# Designing a minibinder for a tenrec NKG2-like protein

The target is the NKG2-A/NKG2-B type II integral membrane protein-like from Echinops telfairi.

Target sequence: MEDWVSYSNHCYYISTEKKNWPESQMACASKKSNLLVIENDEEMNFINSISSLSWIGLNRKSTSHDWFWINGSVFQTNKRLLKKTNHNCGMLYSNALHPDDCENSKTYICKCKL

Starting binder sequence: SNSSNGNEVYPAEEVLKILKDAYRKVKNIEEEGADDVIEVLKVVIRFSEEEGGATKENLRGWLRDLERREKIALPEVRRVLRELIRRIRELIRQ

This is the structural model for those sequences.
Amino acid sequence: MEDWVSYSNHCYYISTEKKNWPESQMACASKKSNLLVIENDEEMNFINSISSLSWIGLNRKSTSHDWFWINGSVFQTNKRLLKKTNHNCGMLYSNALHPDDCENSKTYICKCKL
Amino acid sequence: SNSSNGNEVYPAEEVLKILKDAYRKVKNIEEEGADDVIEVLKVVIRFSEEEGGATKENLRGWLRDLERREKIALPEVRRVLRELIRRIRELIRQ
């Protein structure tokens, strides 16, 4: 298995290279996939067991906008994704979602359907 | 309070002291892997500031990641990680 891991009818790519968020989205697209949209706690726990600091498919247009998953689903926001920062892209670390500056480079997670 | 969810929350003052001490030690290390640890610390420091601390579950999750990083770290980063891990473990024990 060359960097793709199968789980529950999906395949996941955990990158070793680092890219900013827009570049990560494009990289997943080039692999016929999308940045990870986390659909439930079981999936989050699985991904957390095989990844660390990584971009996922969560962002907002600006501090004044709601957070959305890239598939169009509204993210149920709590105070943890605060509106006071200019950090408009989402990442996963240790079973929690965090905002970060979209221009920061980090590893990323792609997801595709089997 | 700011912990609000009924889980035990370790106060931000205690958590941040541990995290910021580690950050100051690692930020000038040029070994491979230092940048990743710096990024982890920035993330968990911001988290602790915004949450008013950290739950035991948060701390245990951070430990799991830090322990993996320590196993493969080069000497100077490993030294910082060992001390950080020790202090988080001691905090949880209290």

Every structure and every change in binding described here comes from prediction, not measurement.

## Helices 2 and 3 of the binder

What does Phe47Thr, in the binder's helix 2, do? It leaves predicted affinity about the same, and the starting design remains the parent sequence. Phenylalanine rests against target His98, which the smaller threonine only grazes, and binder Glu50 loses its packing on target Leu82. Neither contact seems to count for much at this stage.

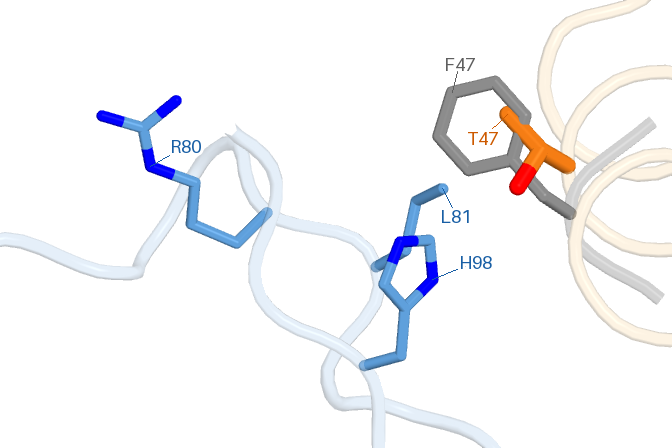
Phe47Thr beside target Arg80, Leu81 and His98, with the old side chain gray, the new one orange and target residues blue. Each close-up shows one of several predicted models, with close polar atoms joined by dashes; the text follows the consensus of the predictions, so the two can differ.

How do Glu57Lys and Gln64's introduction by Arg64Gln, both in helix 3, affect the design? It ranks better and becomes the parent sequence. Neither position has a stable contact with the target before or after, so the contacts do not explain the gain.

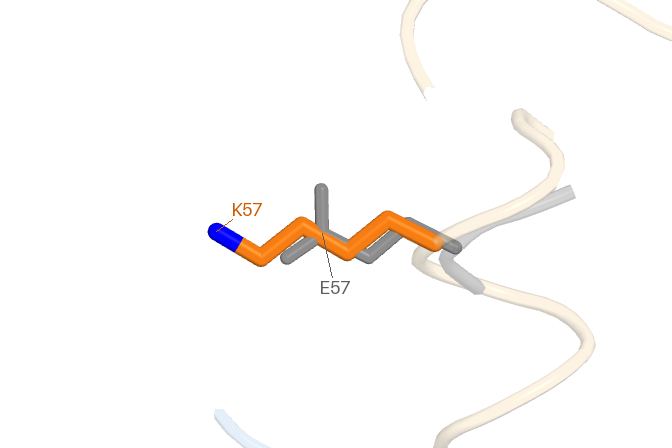
Glu57Lys, with no target residue near enough to be drawn.

What follows from Arg46Gln in helix 2 with Arg69Met in helix 3? Predicted affinity decreases sharply, and the pair is dropped. Position 46 only brushes the target with either side chain. Binder Arg69, however, hydrogen-bonds to target Ser52, and methionine has no donor to take over. That loss may be the main cost, although binder Val40 also comes away from target Leu53.

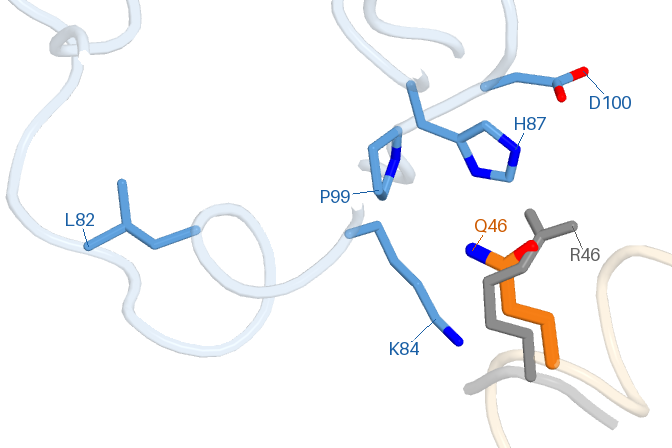
Arg46Gln among target Leu82, Lys84, His87, Pro99 and Asp100.

## Around target Tyr93 and His98

What happens with Ser48Thr in helix 2 plus Asn58Tyr and Trp62Phe in helix 3? Predicted affinity increases, and all three enter the parent sequence. The old residues at 58 and 62 hardly reach the target. Now Tyr58 lies against target Ser94, Ala96 and His98, Phe62 meets target Tyr93, and both make backbone hydrogen bonds with Ser94. Thr48 has no lasting contact, but elsewhere binder Val43 gains target Leu53, binder Phe47 gains target Ala96, and binder Glu39 forms a salt bridge with target Lys18. Better seating of the rings is a likely reason, though this step isolates no single mutation.

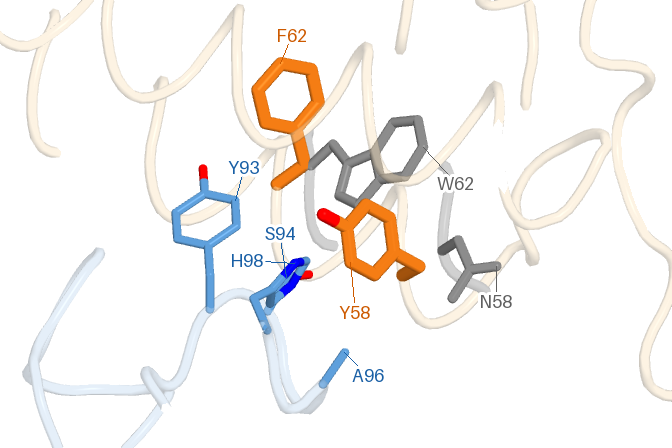
Asn58Tyr and Trp62Phe with target Tyr93, Ser94, Ala96 and His98.

How does the binder fare with Phe47Glu, Gln64Leu and Asp65Gln? It ranks far worse and is set aside. The complex cannot be modelled reliably, so the new contacts are unknown. In the parent sequence, Phe47 covers target Arg80, Ala96 and His98, while Asp65, in helix 3, hydrogen-bonds to target Ser52 and Tyr93. Disturbing these probably matters more than replacing the peripheral Gln64.

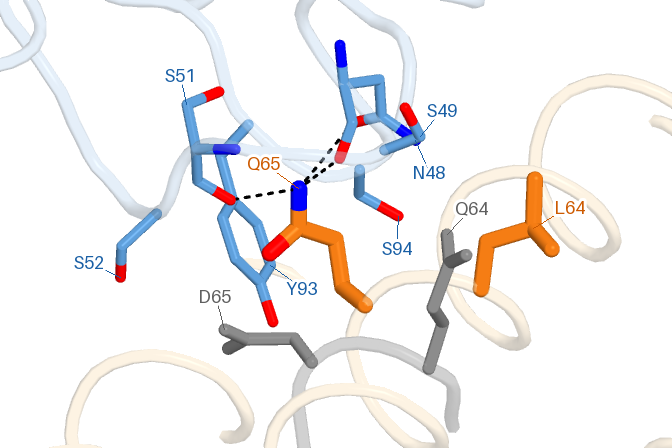
Asp65Gln and Gln64Leu near target Asn48, Ser49, Ser52 and Tyr93.

What about Tyr58Ile alone? Predicted affinity decreases greatly, so tyrosine stays. Isoleucine keeps the backbone hydrogen bond and packs against target Ser94, Asn95 and Ala96, but misses His98. Binder Arg46 also loses its bond to target Pro99, and new polar contacts from binder Glu50, Lys57 and Gln64 do not compensate. A short, branched side chain seems a poor substitute for a ring that reaches the histidine.

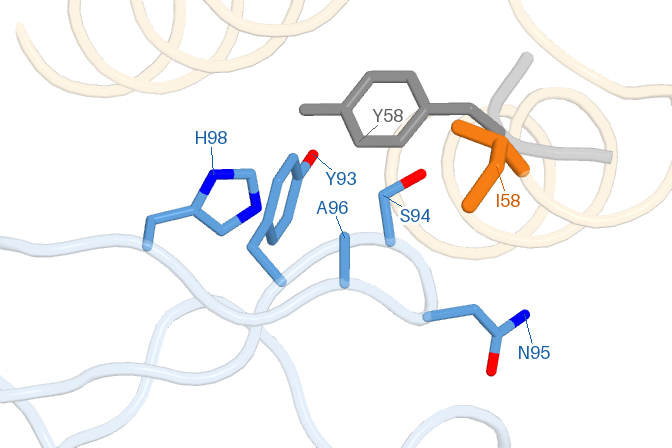
Tyr58Ile beside target Tyr93, Ser94, Asn95, Ala96 and His98.

Where do Val44Gln in helix 2 and Gly61Leu and Arg68Gly in helix 3 lead? To a design that ranks far worse, has no dependable placement on the target and is discarded. The step replaces the valine lying on target Tyr93 and the arginine bonded to the backbone of target Asn48, Ser49 and Ser51. It also adds bulk where glycine skims target Asn48 and Ser94. Any of these could be responsible.

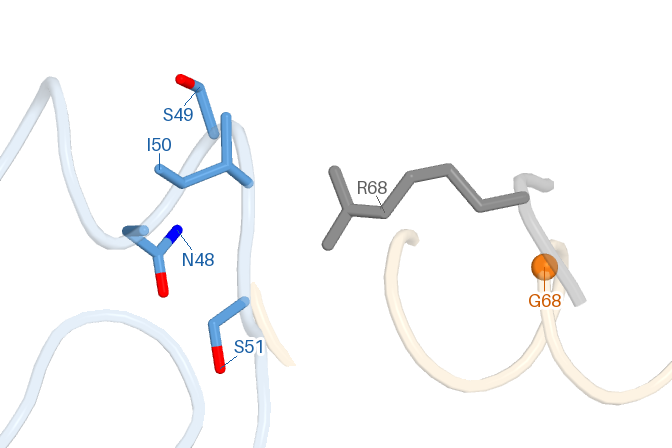
Arg68Gly next to target Asn48, Ser49, Ile50 and Ser51.

Does Arg46Thr make a difference? Hardly: the design ranks about level, and the parent sequence is kept. Arginine here donates a hydrogen bond to the backbone of target Pro99, whereas threonine makes no persistent contact. That bond appears dispensable.

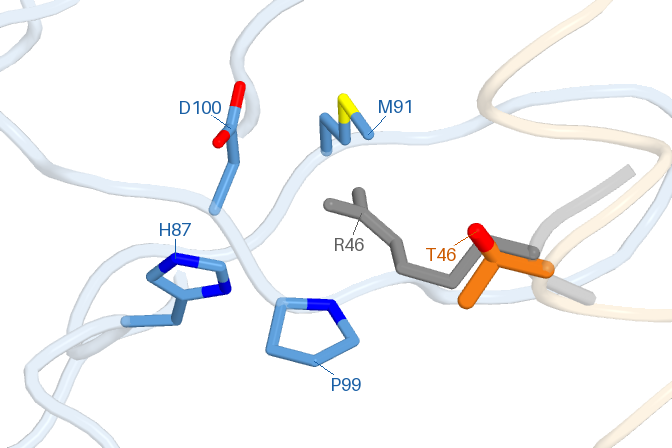
Arg46Thr with target His87, Met91, Pro99 and Asp100.

## The polar contacts near target Ser52 and Arg80

What is the effect of Glu51Asn in helix 2 with Asp65Asn? There is a large decrease in predicted affinity, and neither is retained. Position 51 gives up its packing and salt bridge with target Arg80. Asn65 still engages target Tyr93 but loses the hydrogen bond to Ser52, and binder Glu39 parts from target Lys18. Both mutations remove a negative charge, and either could account for the drop.

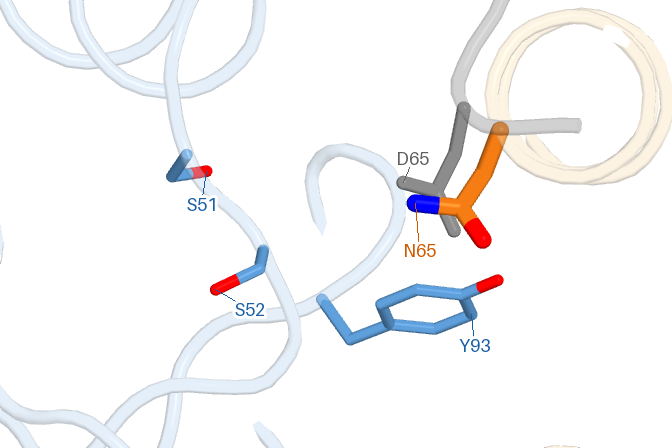
Asp65Asn facing target Ser51, Ser52 and Tyr93.

How do Glu39Asp, Asp65Glu and Ile72Glu compare with the parent sequence? Together they rank far worse and are left behind. In helix 2, Glu39 forms salt bridges with target Lys18 and Lys106 and leans on Leu53, while the shorter aspartate merely grazes that leucine. Glu65 keeps the hydrogen bond to target Ser52 but not the one to Tyr93. Position 72 stays out of steady contact, and binder Glu50 leaves target Lys83. Since 39 and 65 keep their charge, side-chain length may matter at one or both.

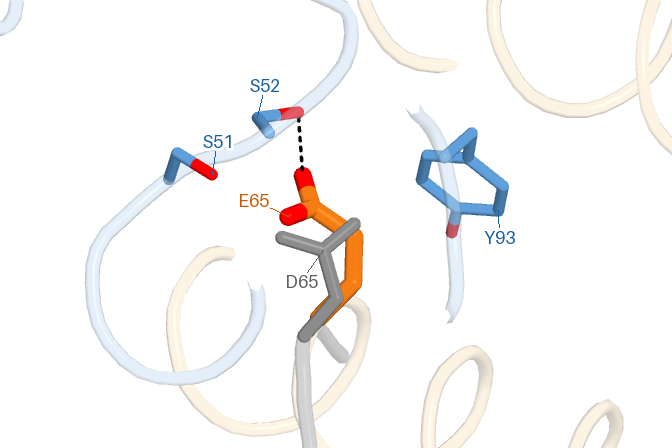
Asp65Glu alongside target Ser51, Ser52 and Tyr93.

What does Gln64Ser change? Predicted affinity holds roughly steady, and glutamine remains. Its faint touch on target Asn48 and Ser49 disappears with serine. Binder Glu39 also loses its bridge to target Lys18 and sits near the like-charged target Asp100, which suggests that this particular bridge is optional.

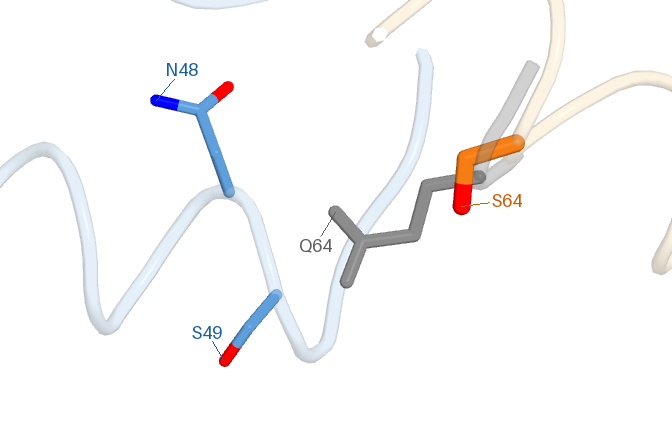
Gln64Ser near target Asn48 and Ser49.

What if Phe47Glu is paired with Glu51Ile? The design ranks far worse, and the parent sequence stands. Glu47 forms a salt bridge with target Arg80 and still touches His98, but loses Ala96. Ile51 has none of glutamate's contact with Arg80. Moving the salt bridge one helical turn apparently cannot make up for losing the ring at 47, the acid at 51, or both.

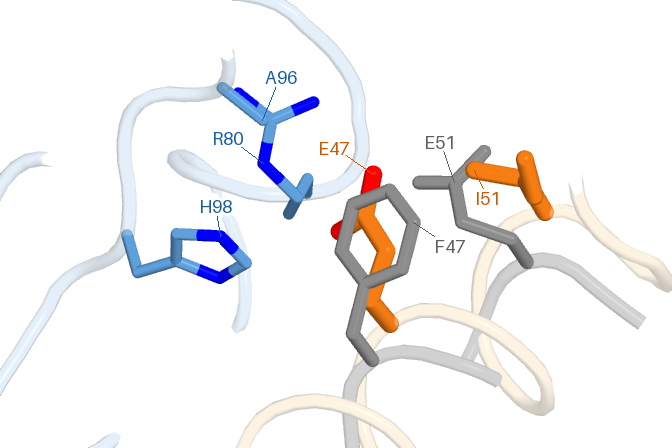
Phe47Glu and Glu51Ile with target Arg80, Ala96 and His98.

## The target's Ser94 loop and the patch around Leu81

How does the combination of Glu50Gln, Tyr58Trp and Asp65Asn turn out? Predicted affinity decreases steeply, and it is not adopted. No trustworthy bound arrangement emerges. Binder Glu50 had rested on target Lys83. Tryptophan may be too large for tyrosine's place by target Ala96 and His98, and Asp65Asn has already featured in a poor result, but the causes cannot be separated.

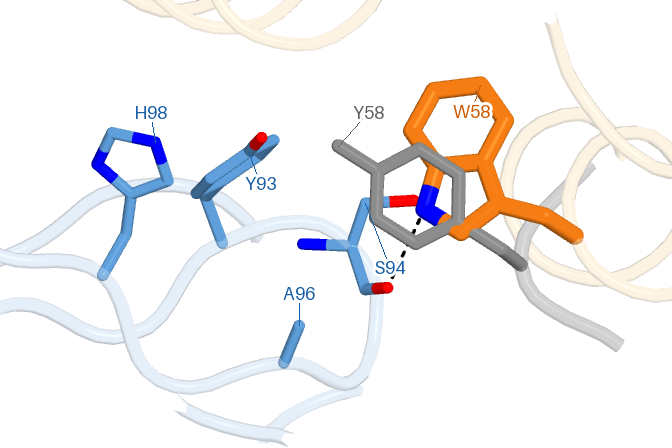
Tyr58Trp beside target Tyr93, Ser94, Ala96 and His98.

What comes of Asp36Leu in helix 2 with Lys57Tyr and Phe62Tyr? This variant ranks far worse and goes no further. The tyrosines preserve the earlier contacts, 57 with target Asn95 and 62 with target Tyr93 and Ser94. Leucine, however, cannot replace the salt bridge from Asp36 to target Lys18. Binder Asp65 and Arg68 also lose hydrogen bonds to target Ser52 and Ser51, respectively. These polar losses plausibly explain the result.

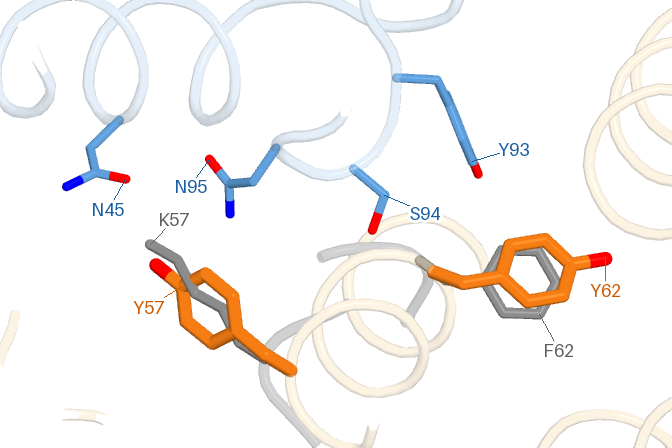
Lys57Tyr and Phe62Tyr near target Asn45, Tyr93, Ser94 and Asn95.

How does helix 3 respond to Lys57Glu, Tyr58Asp and Gln64Arg? Predicted affinity decreases by a wide margin, so the parent sequence is unchanged. Glu57 loses target Asn95, and Arg64 finds no stable partner. Asp58 trades tyrosine's packing and backbone bond for a salt bridge with target Arg80, while binder Glu51 loses that arginine and binder Val43 leaves target His98. Removing the ring probably hurts, and the step also undoes the earlier favorable pair at 57 and 64.

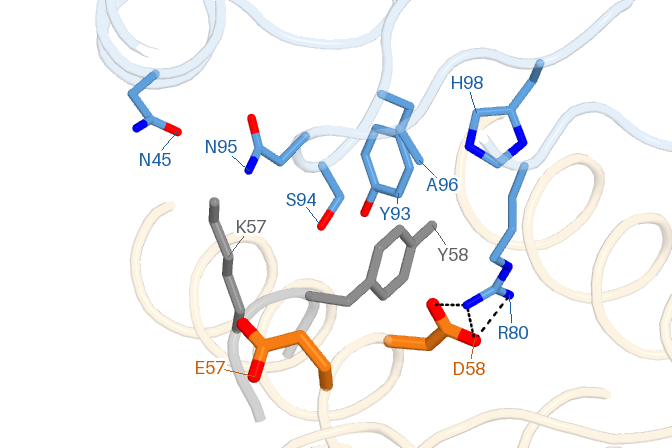
Tyr58Asp and Lys57Glu with target residues including Arg80, Ser94, Asn95 and His98.

What does Glu50Met do in helix 2? The design ranks better and takes over as the parent sequence. Glutamate lay against target Lys83, whereas methionine settles among target Arg80, Leu81 and Lys84. Its flexible, nonpolar side chain likely suits the leucine and the hydrocarbon stems of the basic residues. The gain comes even though binder Glu39, Arg46 and Glu51 lose, respectively, a bridge to target Lys18, a bond to target Pro99 and packing on target Arg80.

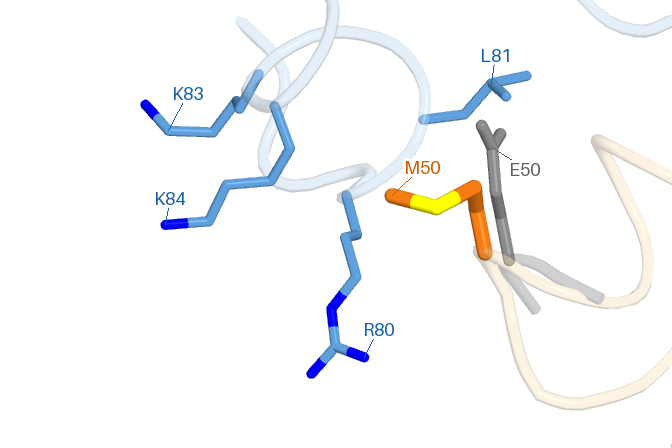
Glu50Met among target Arg80, Leu81, Lys83 and Lys84.

And Glu39Asp with Glu51Ser and Tyr58Phe? Predicted affinity decreases markedly, and none is carried forward. Asp39 loses the salt bridge to target Lys106 and most of the contact with Leu53. Ser51 lacks glutamate's packing on target Lys79 and its hydrogen bonds to the backbone of Arg80 and Leu81. Phe58 packs as tyrosine does but has no hydroxyl to bond with target His98. Each side chain gets shorter, and each may contribute.

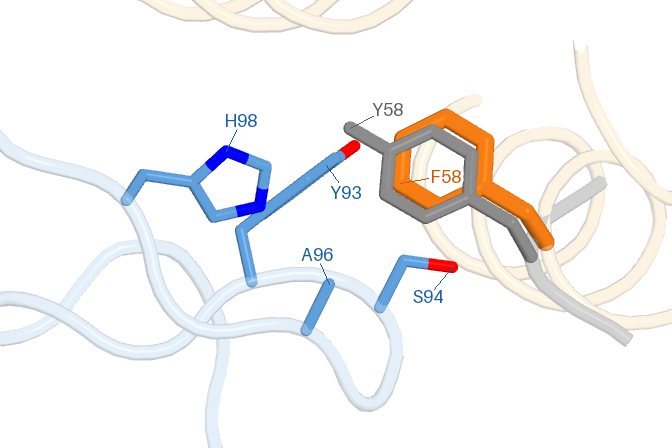
Tyr58Phe facing target Tyr93, Ser94, Ala96 and His98.

Does Lys57Arg shift the ranking? It stays about the same, and lysine is kept. Both side chains lie against target Asn95. Arginine adds a hydrogen bond to target Asn45, with no evident benefit.

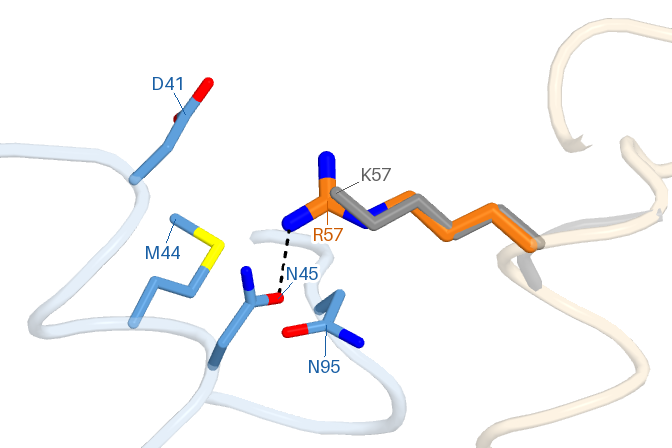
Lys57Arg near target Asp41, Met44, Asn45 and Asn95.

## The interface as a whole

Which design ranks best? The one carrying Ser48Thr, Glu50Met, Glu57Lys, Asn58Tyr, Trp62Phe and Arg64Gln. It ranks far better than the start, and its interface is predicted with confidence.

Final binder sequence: SNSSNGNEVYPAEEVLKILKDAYRKVKNIEEEGADDVIEVLKVVIRFTEMEGGATKKYLRGFLQDLERREKIALPEVRRVLRELIRRIRELIRQ

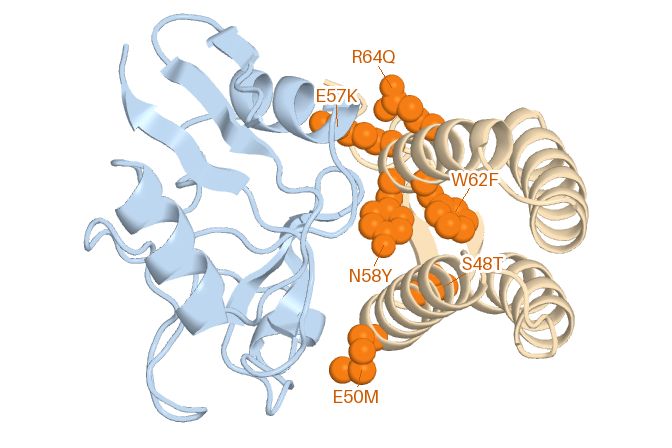
The final complex, with the target pale blue, the binder pale orange and side chains that differ from the start as orange spheres.

What does this target want from a binder? The predictions favor a nonpolar center, with binder Val40, Val43, Val44, Phe47 and Phe62 covering target Leu53, Met91, Tyr93, Ala96 and His98. Single mutations give the clearest support to tyrosine at 58, which reaches target His98, and methionine at 50, beside target Leu81.

Around that center, the predictions favor polar side chains of suitable length, though the evidence comes from combined mutations. Binder Asp36 and Glu39 pair with target Lys18 and Lys106, and binder Glu51 bonds to the target backbone at Arg80 and Leu81. Binder Asp65, Arg68 and Arg69 supply hydrogen bonds around target Ser51, Ser52 and Tyr93.

Binder positions 46, 57 and 64 tolerate the single mutations tried. The predictions argue against replacing Tyr58, and against combinations that put an acid at 47 or that neutralize or resize the acids at 36, 39, 51 and 65.